The target is thiamine diphosphokinase from Eubacterium, the enzyme that converts thiamine to thiamine diphosphate. The sequence used here may be just one domain of it.

Target sequence: MLSVERAVESGYNEIEIFGGTGGRIDHTVANFQTMLWASKQNVKIKMTDKNHVYFMITNDTLEIKGKDGADLSVFAFGGDAKGVTIKGGKYQAENVTLTMDNPTAVSNSFIGKKVRISVESGSLLVIAAK

Starting minibinder, 91 residues: GAKKLIDLVKKELKKDLLEGYVFTSDKEIERDEKNRIRKLVLLAVKPGIDPDEEIISTPVTTELDEDASDDNPSIKRLDFQFVRARKVKNN

Predicted structure:
């Protein structure tokens, strides 16, 4: 992901990617890896395609709103994620561990409230349907 | 011709992804074996852009439906990346 790398190296700390998938899953996976790299450098990063918004956060907190009933999924990425807390969605979680190799992500949903997602140690891939 | 396809590409990119952006230039840079536009360079800005923002893009690759042409375009897929980057100051 040359464009993202250039932006981070130039000192930009808030990055939004539009497209980047082309409807292809291999491009999507590669972008997740780049977003992980950026998030570990204290960069706020998200990606938007036709149907979803994707966030990568590391040792950080994310607040988002979505349409009532829209799907929301939270995954550990790049390793185990510890101290994960989710408030304001259909299902709550407080100080849980998510593992990278055993997806325990629960299909969550927006319920008309702001959703707050935090991780104390590790990284989360958060996928919100549009 | 080429204007119809380029206008369709711009329309598709502005749906939900680049809402509020304006394309300031376009240039075809590659055609396929059926002489249809395959790659475009598009420059985009958002009116009122913060001086701490930058837009970075790659060429847009167009995949057309089998029987489409520049004059009767039908887009199967667009492969593109636009990156909006900001410098946001923290305390």
């Amino acid at each position: 992901m040359l464009s993202v790398e250039r932006a981070v190296e130039s000192g930009y700390n808030e990055i939004e990617i539009f497209g980047g998938t082309g409807g292809r899953i291999d491009h999507t996976v590669a972008n997740f890896q780049t977003m992980l790299w950026a998030s570990k450098q204290n960069v706020k990063i998200k990606m938007t395609d036709k149907n979803h918004v994707y966030f990568m956060i590391t040792n950080d907190t994310l607040e988002i709103k979505g349409k009532d009933g829209a799907d929301l999924s939270v995954f550990a990425f790049g390793g185990d994620a510890k101290g994960v807390t989710i408030k304001g969605g259909k299902y709550q979680a407080e100080n849980v561990t998510l593992t990278m190799d055993n997806p325990t992500a629960v299909s969550n949903s927006f319920i008309g409230k702001k959703v707050r997602i935090s991780v104390e140690s590790g990284s989360l891939l958060v996928i919100a349907a549009k | 011709g080429a204007k119809k396809l380029i206008d369709l590409v711009k329309k598709e990119l502005k749906k939900d992804l680049l809402e509020g952006y304006v394309f300031t230039s376009d240039k075809e840079i590659e055609r396929d074996e059926k002489n249809r536009i395959r790659k475009l360079v598009l420059l985009a800005v958002k009116p009122g852009i913060d001086p701490d923002e930058e837009i970075i893009s790659t060429p847009v690759t167009t995949e057309l439906d089998e029987d489409a042409s520049d004059d009767n375009p039908s887009i199967k897929r667009l492969d593109f990346q636009f990156v909006r980057a900001r410098k946001v100051k923290n305390n």

The site lies near the target's N terminus. It comprises a helix bearing S3, V4 and R6, a loop containing G11 and Y12, and a strand from N13 to F18. The starting binder's fourth strand pairs with this target strand through backbone hydrogen bonds.

Each design makes replacements in the working design, the best so far, and is compared with it. All structures and changes in binding described here are predictions, and none is a measurement.

## Design 1: E53L+Q81L

Binder loop residue E53 has no steady target contact, while Q81, in the fourth strand, rests against target M1 and I17. By the model, this design is far less likely to bind. It has no reliable placement on the target, so contacts cannot show which leucine is responsible.

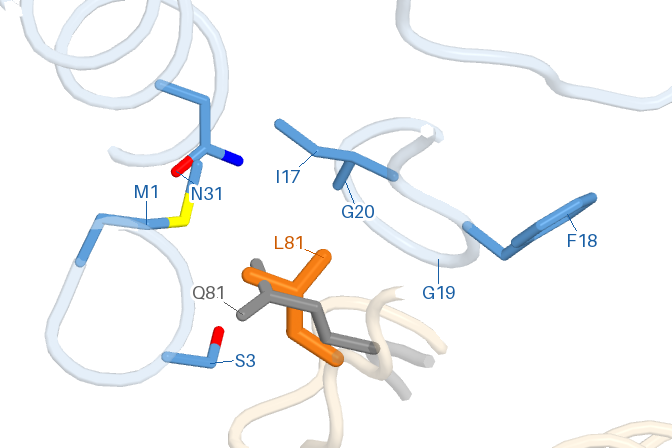
Q81L is shown with the old side chain in gray, the new one in orange, and target residues including M1, I17 and G19 in blue. The close-ups each come from a single predicted structure, whose polar contacts are dashed; the description keeps to bonds found in a majority of the models.

## Design 2: L13A+Q81L

L13, in the binder's first helix, makes no lasting target contact, and Q81 lies against target M1 and I17. The model finds this pair more likely to bind, and it becomes the working design.

L81 touches target M1 and G19. Binder D26 gains a salt bridge with target R6, while binder L17 and L18 lose their contacts. Leucine plausibly suits the nonpolar methionine, though neither replacement can claim the gain alone. Since Design 1 also contains Q81L, E53L is the likelier culprit there.

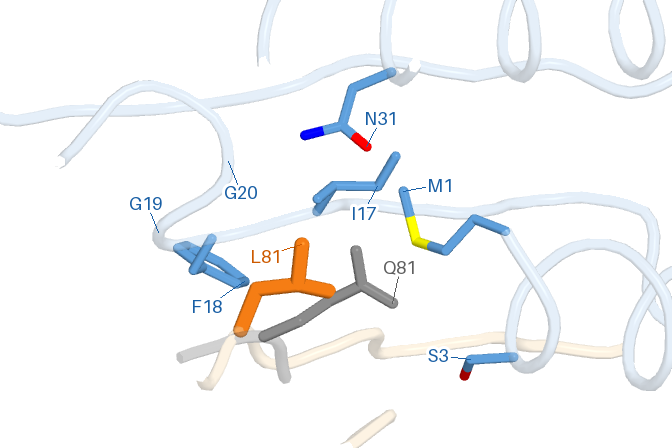
Q81L appears beside target M1, I17 and G19.

## Design 3: E54T+I55Q

In the binder's third strand, E54 grazes target Y12 and I55 packs against it. The result is less likely to bind, by the model, and is set aside. Both new residues keep those contacts, but polar glutamine may cover the aromatic ring less well than isoleucine.

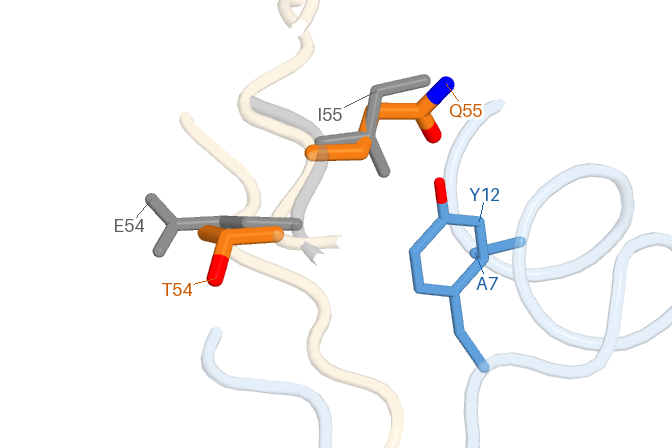
I55Q and E54T are shown with target A7 and Y12.

## Design 4: R86Y+N91Q

Binder R86 pairs its backbone with target N13 and E14 and forms a salt bridge with E14. The terminal N91 has no steady partner. Binding becomes far less likely in the model. Y86 keeps the backbone bonds and lies against target E14, but a neutral ring cannot replace the salt bridge, which may contribute to the loss.

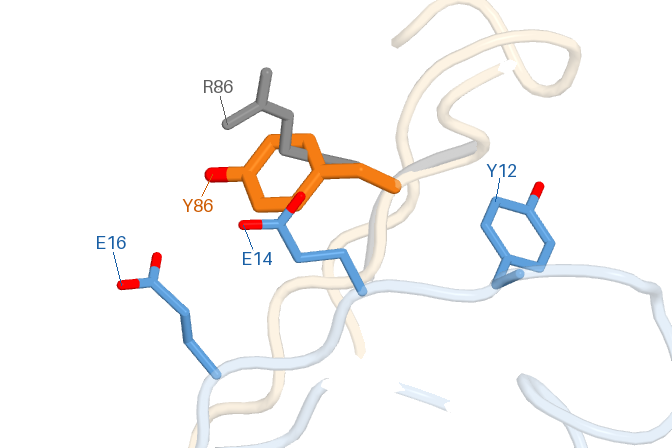
R86Y is drawn near target Y12, E14 and E16.

## Design 5: A2S+D52E

A2 and D52 sit in binder loops, neither in steady contact with the target. This design is more likely to bind, by the model, and both replacements join the working design.

S2 stays out of contact and the longer E52 just reaches target Y12. Binder F82 gains packing against target F18, while binder D26 loses its salt bridge to target R6. These mixed changes do not clearly explain the gain.

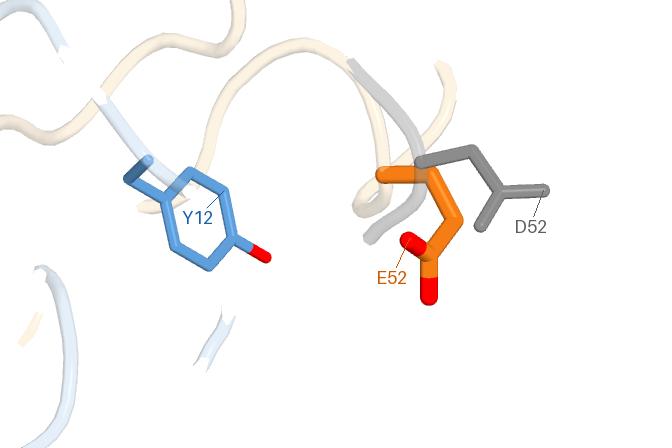
D52E is shown next to target Y12.

## Design 6: S25I+V83I

Binder S25, in the first strand, has no stable target contact, and V83, in the fourth, sits against target S3 and V4. The model makes this design far less likely to bind. I25 finds no partner, I83 touches the same residues as valine, and binder P59 loses contact with target S3. The extra carbon at 83 may crowd the target helix, or I25 may disturb the binder's fold.

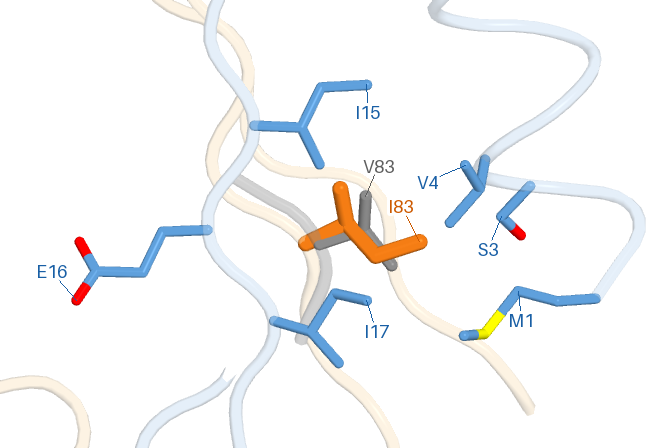
V83I appears among target S3, V4, I15 and I17.

## Design 7: I55E+K87Q

Binder I55 lies against target Y12. Loop residue K87 contacts target G11 and Y12 and donates a hydrogen bond to the S10 backbone. With both replaced, the model sees binding as far less likely.

The binder shifts, E55 leaves target Y12, and Q87 only skims target G11 to N13. A charged carboxylate is probably a poor substitute for isoleucine against the ring, though losing lysine's contacts could also matter.

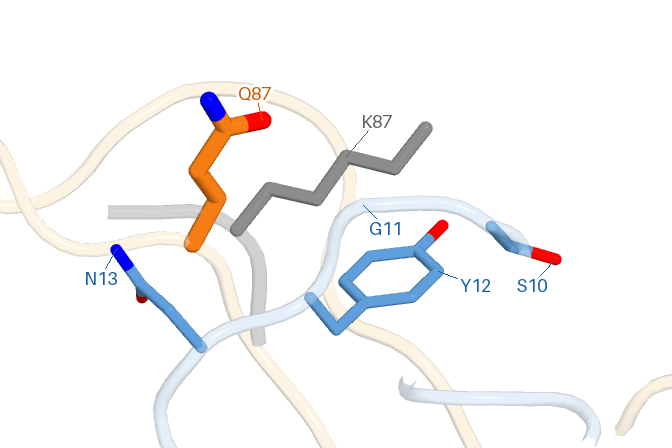
K87Q is shown with target S10, G11, Y12 and N13.

## Design 8: F80W+R86P

In the binder's fourth strand, F80 brushes target G19, while R86 makes backbone bonds to target N13 and E14 and a salt bridge to E14. This pair is far less likely to bind, by the model, and no dependable bound structure emerges. Proline lacks a backbone amide hydrogen and probably disrupts strand pairing, although the bulkier tryptophan may contribute.

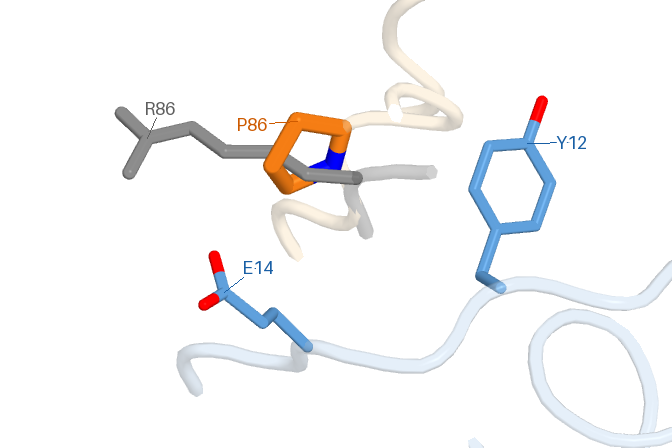
R86P is drawn beside target Y12 and E14.

## Design 9: R86K+K87W

Binder R86 forms the salt bridge with target E14, and K87 contacts target S10, G11 and Y12. By the model, the design is about as likely to bind as the working design, which stays.

K86 retains the backbone bonds without a steady salt bridge, and W87 touches target G11 to N13 only lightly. The bridge and the S10 hydrogen bond thus seem dispensable here. A positive charge near target E14 may be enough.

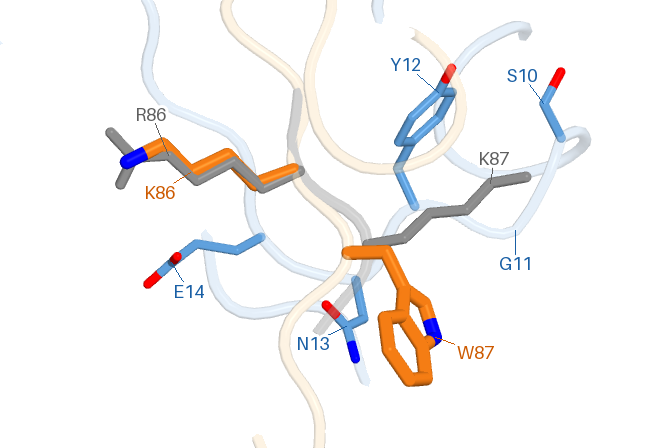
R86K and K87W appear along target S10 to E14.

## Design 10: L81I+R86Y

Binder L81 now rests on target M1 and I17, and R86 pairs with target N13 and E14. The model judges the design less likely to bind. I81 keeps target M1 but trades I17 for G20, while Y86 holds the backbone bonds and lies against target E14 and E16. Both designs containing Y86 lose ground, suggesting that this acidic patch prefers a positive charge, though neither isolates the replacement.

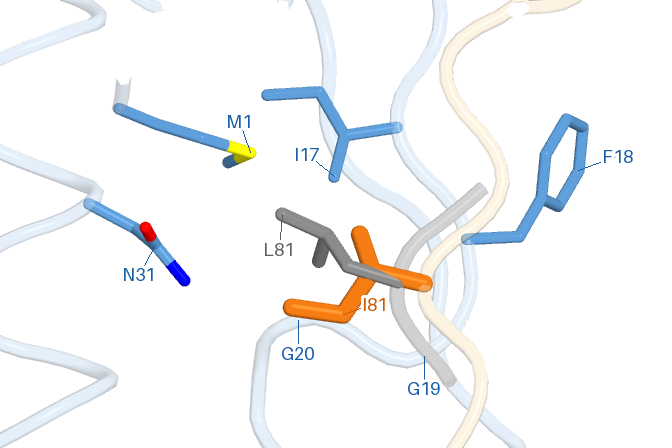
L81I is shown with target M1, I17 and G20.

## Design 11: R84N+V88Y

Binder R84 makes a backbone bond and a salt bridge with target E16 and leans on F18. Loop residue V88 bonds through its backbone to target N13 and touches E14. Modelled binding is far less likely after these replacements. Both positions keep their backbone bonds but lose their other contacts, which suggests that backbone bonding alone is insufficient.

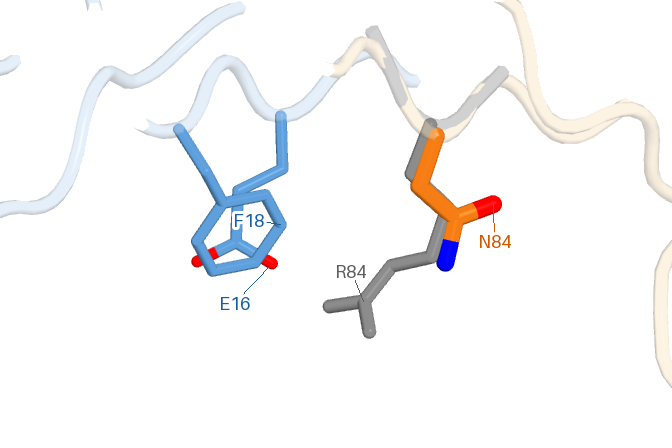
R84N is drawn with target E16 and F18.

## Design 12: T62V+N72D

Neither T62, in the binder's third strand, nor N72, in a loop, steadily touches the target. The modelled likelihood of binding is essentially unchanged, and the pair is not kept. V62 and D72 also stay off the interface, which probably explains the indifference.

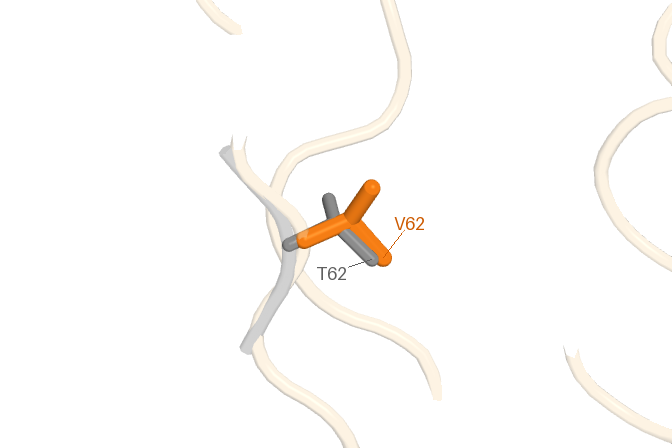
T62V is shown with no target residue close enough to draw.

## Design 13: V83Y+V88N

Binder V83 sits against target S3 and V4, and V88 against target E14. Replacing both leaves the design far less likely to bind, by the model.

Y83 contacts target V4 and I17, and N88 swaps packing on target E14 for a hydrogen bond. Binder L81 loses target M1, and binder R84 loses target F18. As with isoleucine, a larger residue at 83 may unsettle its neighbours, although the lost packing at 88 is another candidate.

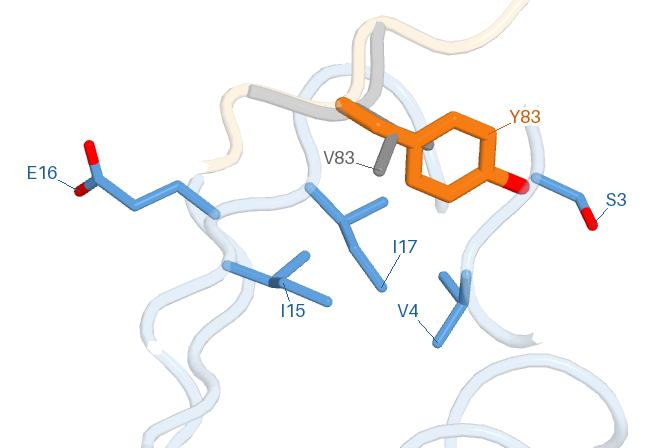
V83Y appears among target S3, V4 and I17.

## Design 14: L17H+S57A

L17, in the binder's first helix, touches target F18, and third-strand S57 hydrogen bonds to target S3. The model finds this version less likely to bind. H17 loses the contact, and A57, lacking a hydroxyl, only grazes target S3. Either the lost hydrophobic packing or the missing hydrogen bond could account for the decline.

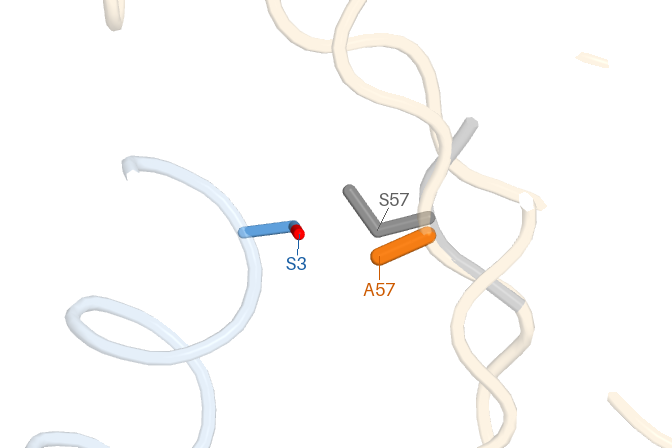
S57A is shown beside target S3.

## Design 15: A85S+K87G

Binder A85, in the fourth strand, lies against target Y12, while K87 contacts target S10 to Y12. By the model, binding is far less likely. S85 still meets target Y12, but G87 makes only faint contact, and binder V88 loses its hold on target N13 and E14. Flexible glycine may loosen this end of the strand, and serine may be too polar for its place.

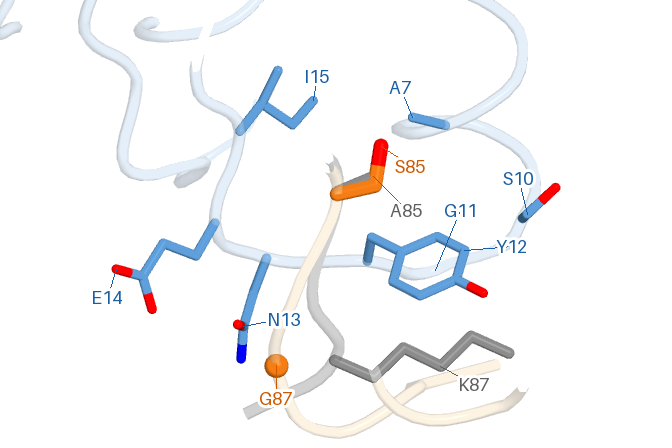
A85S and K87G are drawn with target residues including Y12, N13 and E14.

## Design 16: A85E+N91Q

The methyl group of binder A85 meets target Y12, and N91 has no steady contact. This design comes out far less likely to bind in the model. E85 touches target A7 as well as Y12, while binder L81 and R84 lose target M1 and F18, respectively. The likely problem is a large, charged side chain in a snug, nonpolar space.

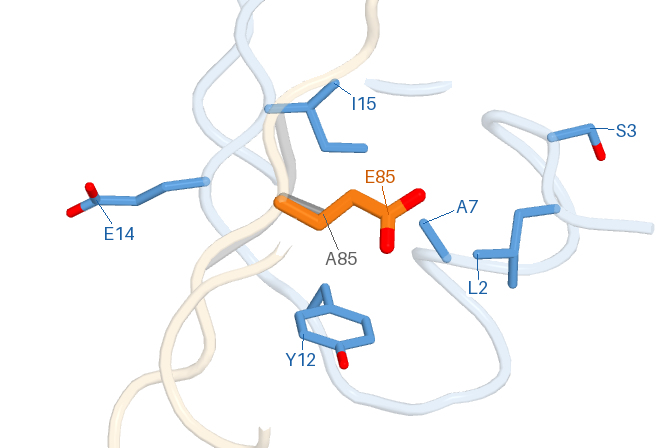
A85E appears near target A7, Y12 and I15.

## Design 17: P59E+R84A

Binder P59, in the third strand, touches target S3, and R84 engages target E16 and F18. The model finds binding about equally likely, so the working design stays.

E59 hydrogen bonds to target S3 and to the backbone of target L2 and S3, while A84 keeps only its backbone bond. The new bonds may offset the lost salt bridge and packing. Alternatively, arginine matters little here, and Design 11 suffers from asparagine itself or from V88Y.

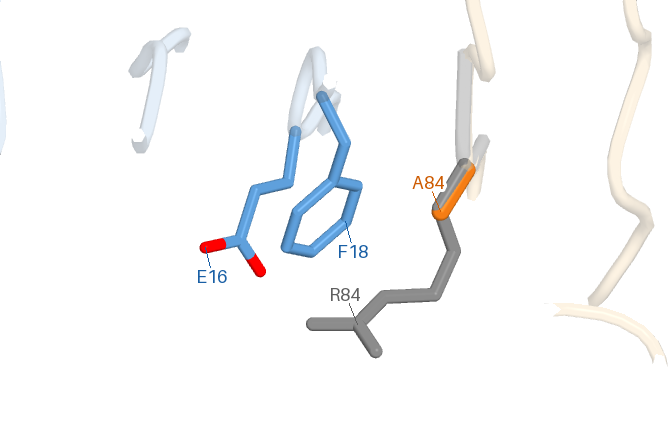
R84A is shown with target E16 and F18.

## Design 18: E52N+N91I

Binder E52 lightly touches target Y12, and terminal N91 has no regular partner. Binding is about as likely as before, by the model, and neither replacement is kept. N52 still brushes target Y12, while I91 settles against target N13, V43 and K44. Contacts made by a mobile chain end may add little.

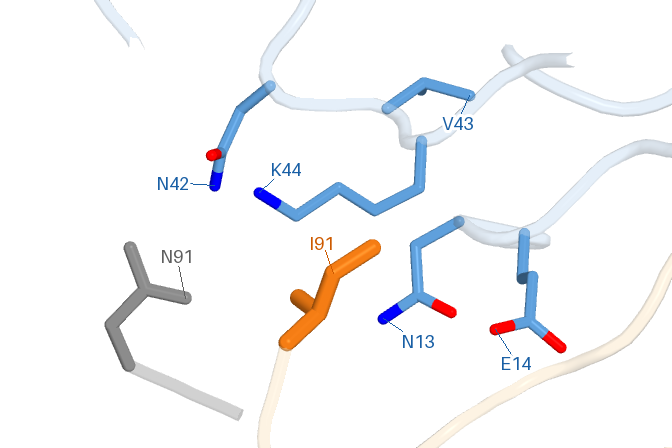
N91I is shown near target N13, V43 and K44, with the old binder laid onto the new pose.

## The resulting binder

The best overall is Design 5, which carries A2S+L13A+D52E+Q81L. By the model, it is far more likely to bind than the starting binder, and its interface is confidently predicted.

Final sequence: GSKKLIDLVKKEAKKDLLEGYVFTSDKEIERDEKNRIRKLVLLAVKPGIDPEEEIISTPVTTELDEDASDDNPSIKRLDFLFVRARKVKNN

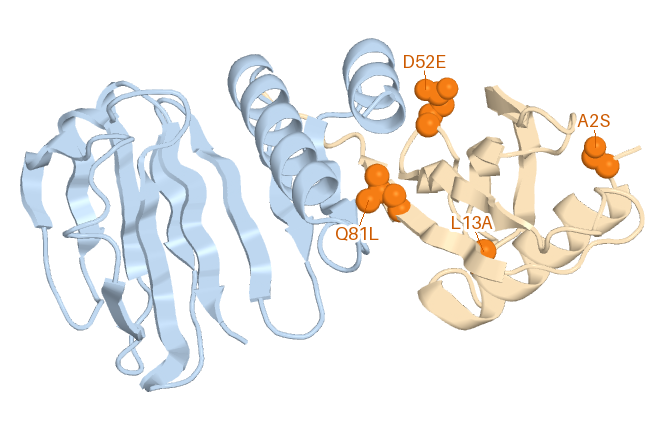
The final complex shows the target in pale blue, the binder in pale orange, and side chains that differ from the start as orange spheres.

The predictions favor a binder whose residues 82 to 88 make backbone bonds along target N13 to F18. Because replacements come in pairs, individual side-chain preferences remain inferences. Along this stretch of the binder, the favored pattern is leucine at 81 against target M1 and I17, compact valine at 83 against the helix, alanine at 85 against Y12, and a positive residue at 86 and valine at 88 near E14.

Around that core, the predictions favor hydrophobic binder residues at 17 and 55, against target F18 and Y12, and a hydrogen-bonding serine at 57 for target S3. Binder positions 84 and 87 tolerate alanine and tryptophan, respectively, in the pairs tried. The changes to avoid in the binder are proline in the pairing strand, extra bulk at 83, polarity at 55 or 85, loss of charge at 86, glycine at 87, and tyrosine or asparagine at 88.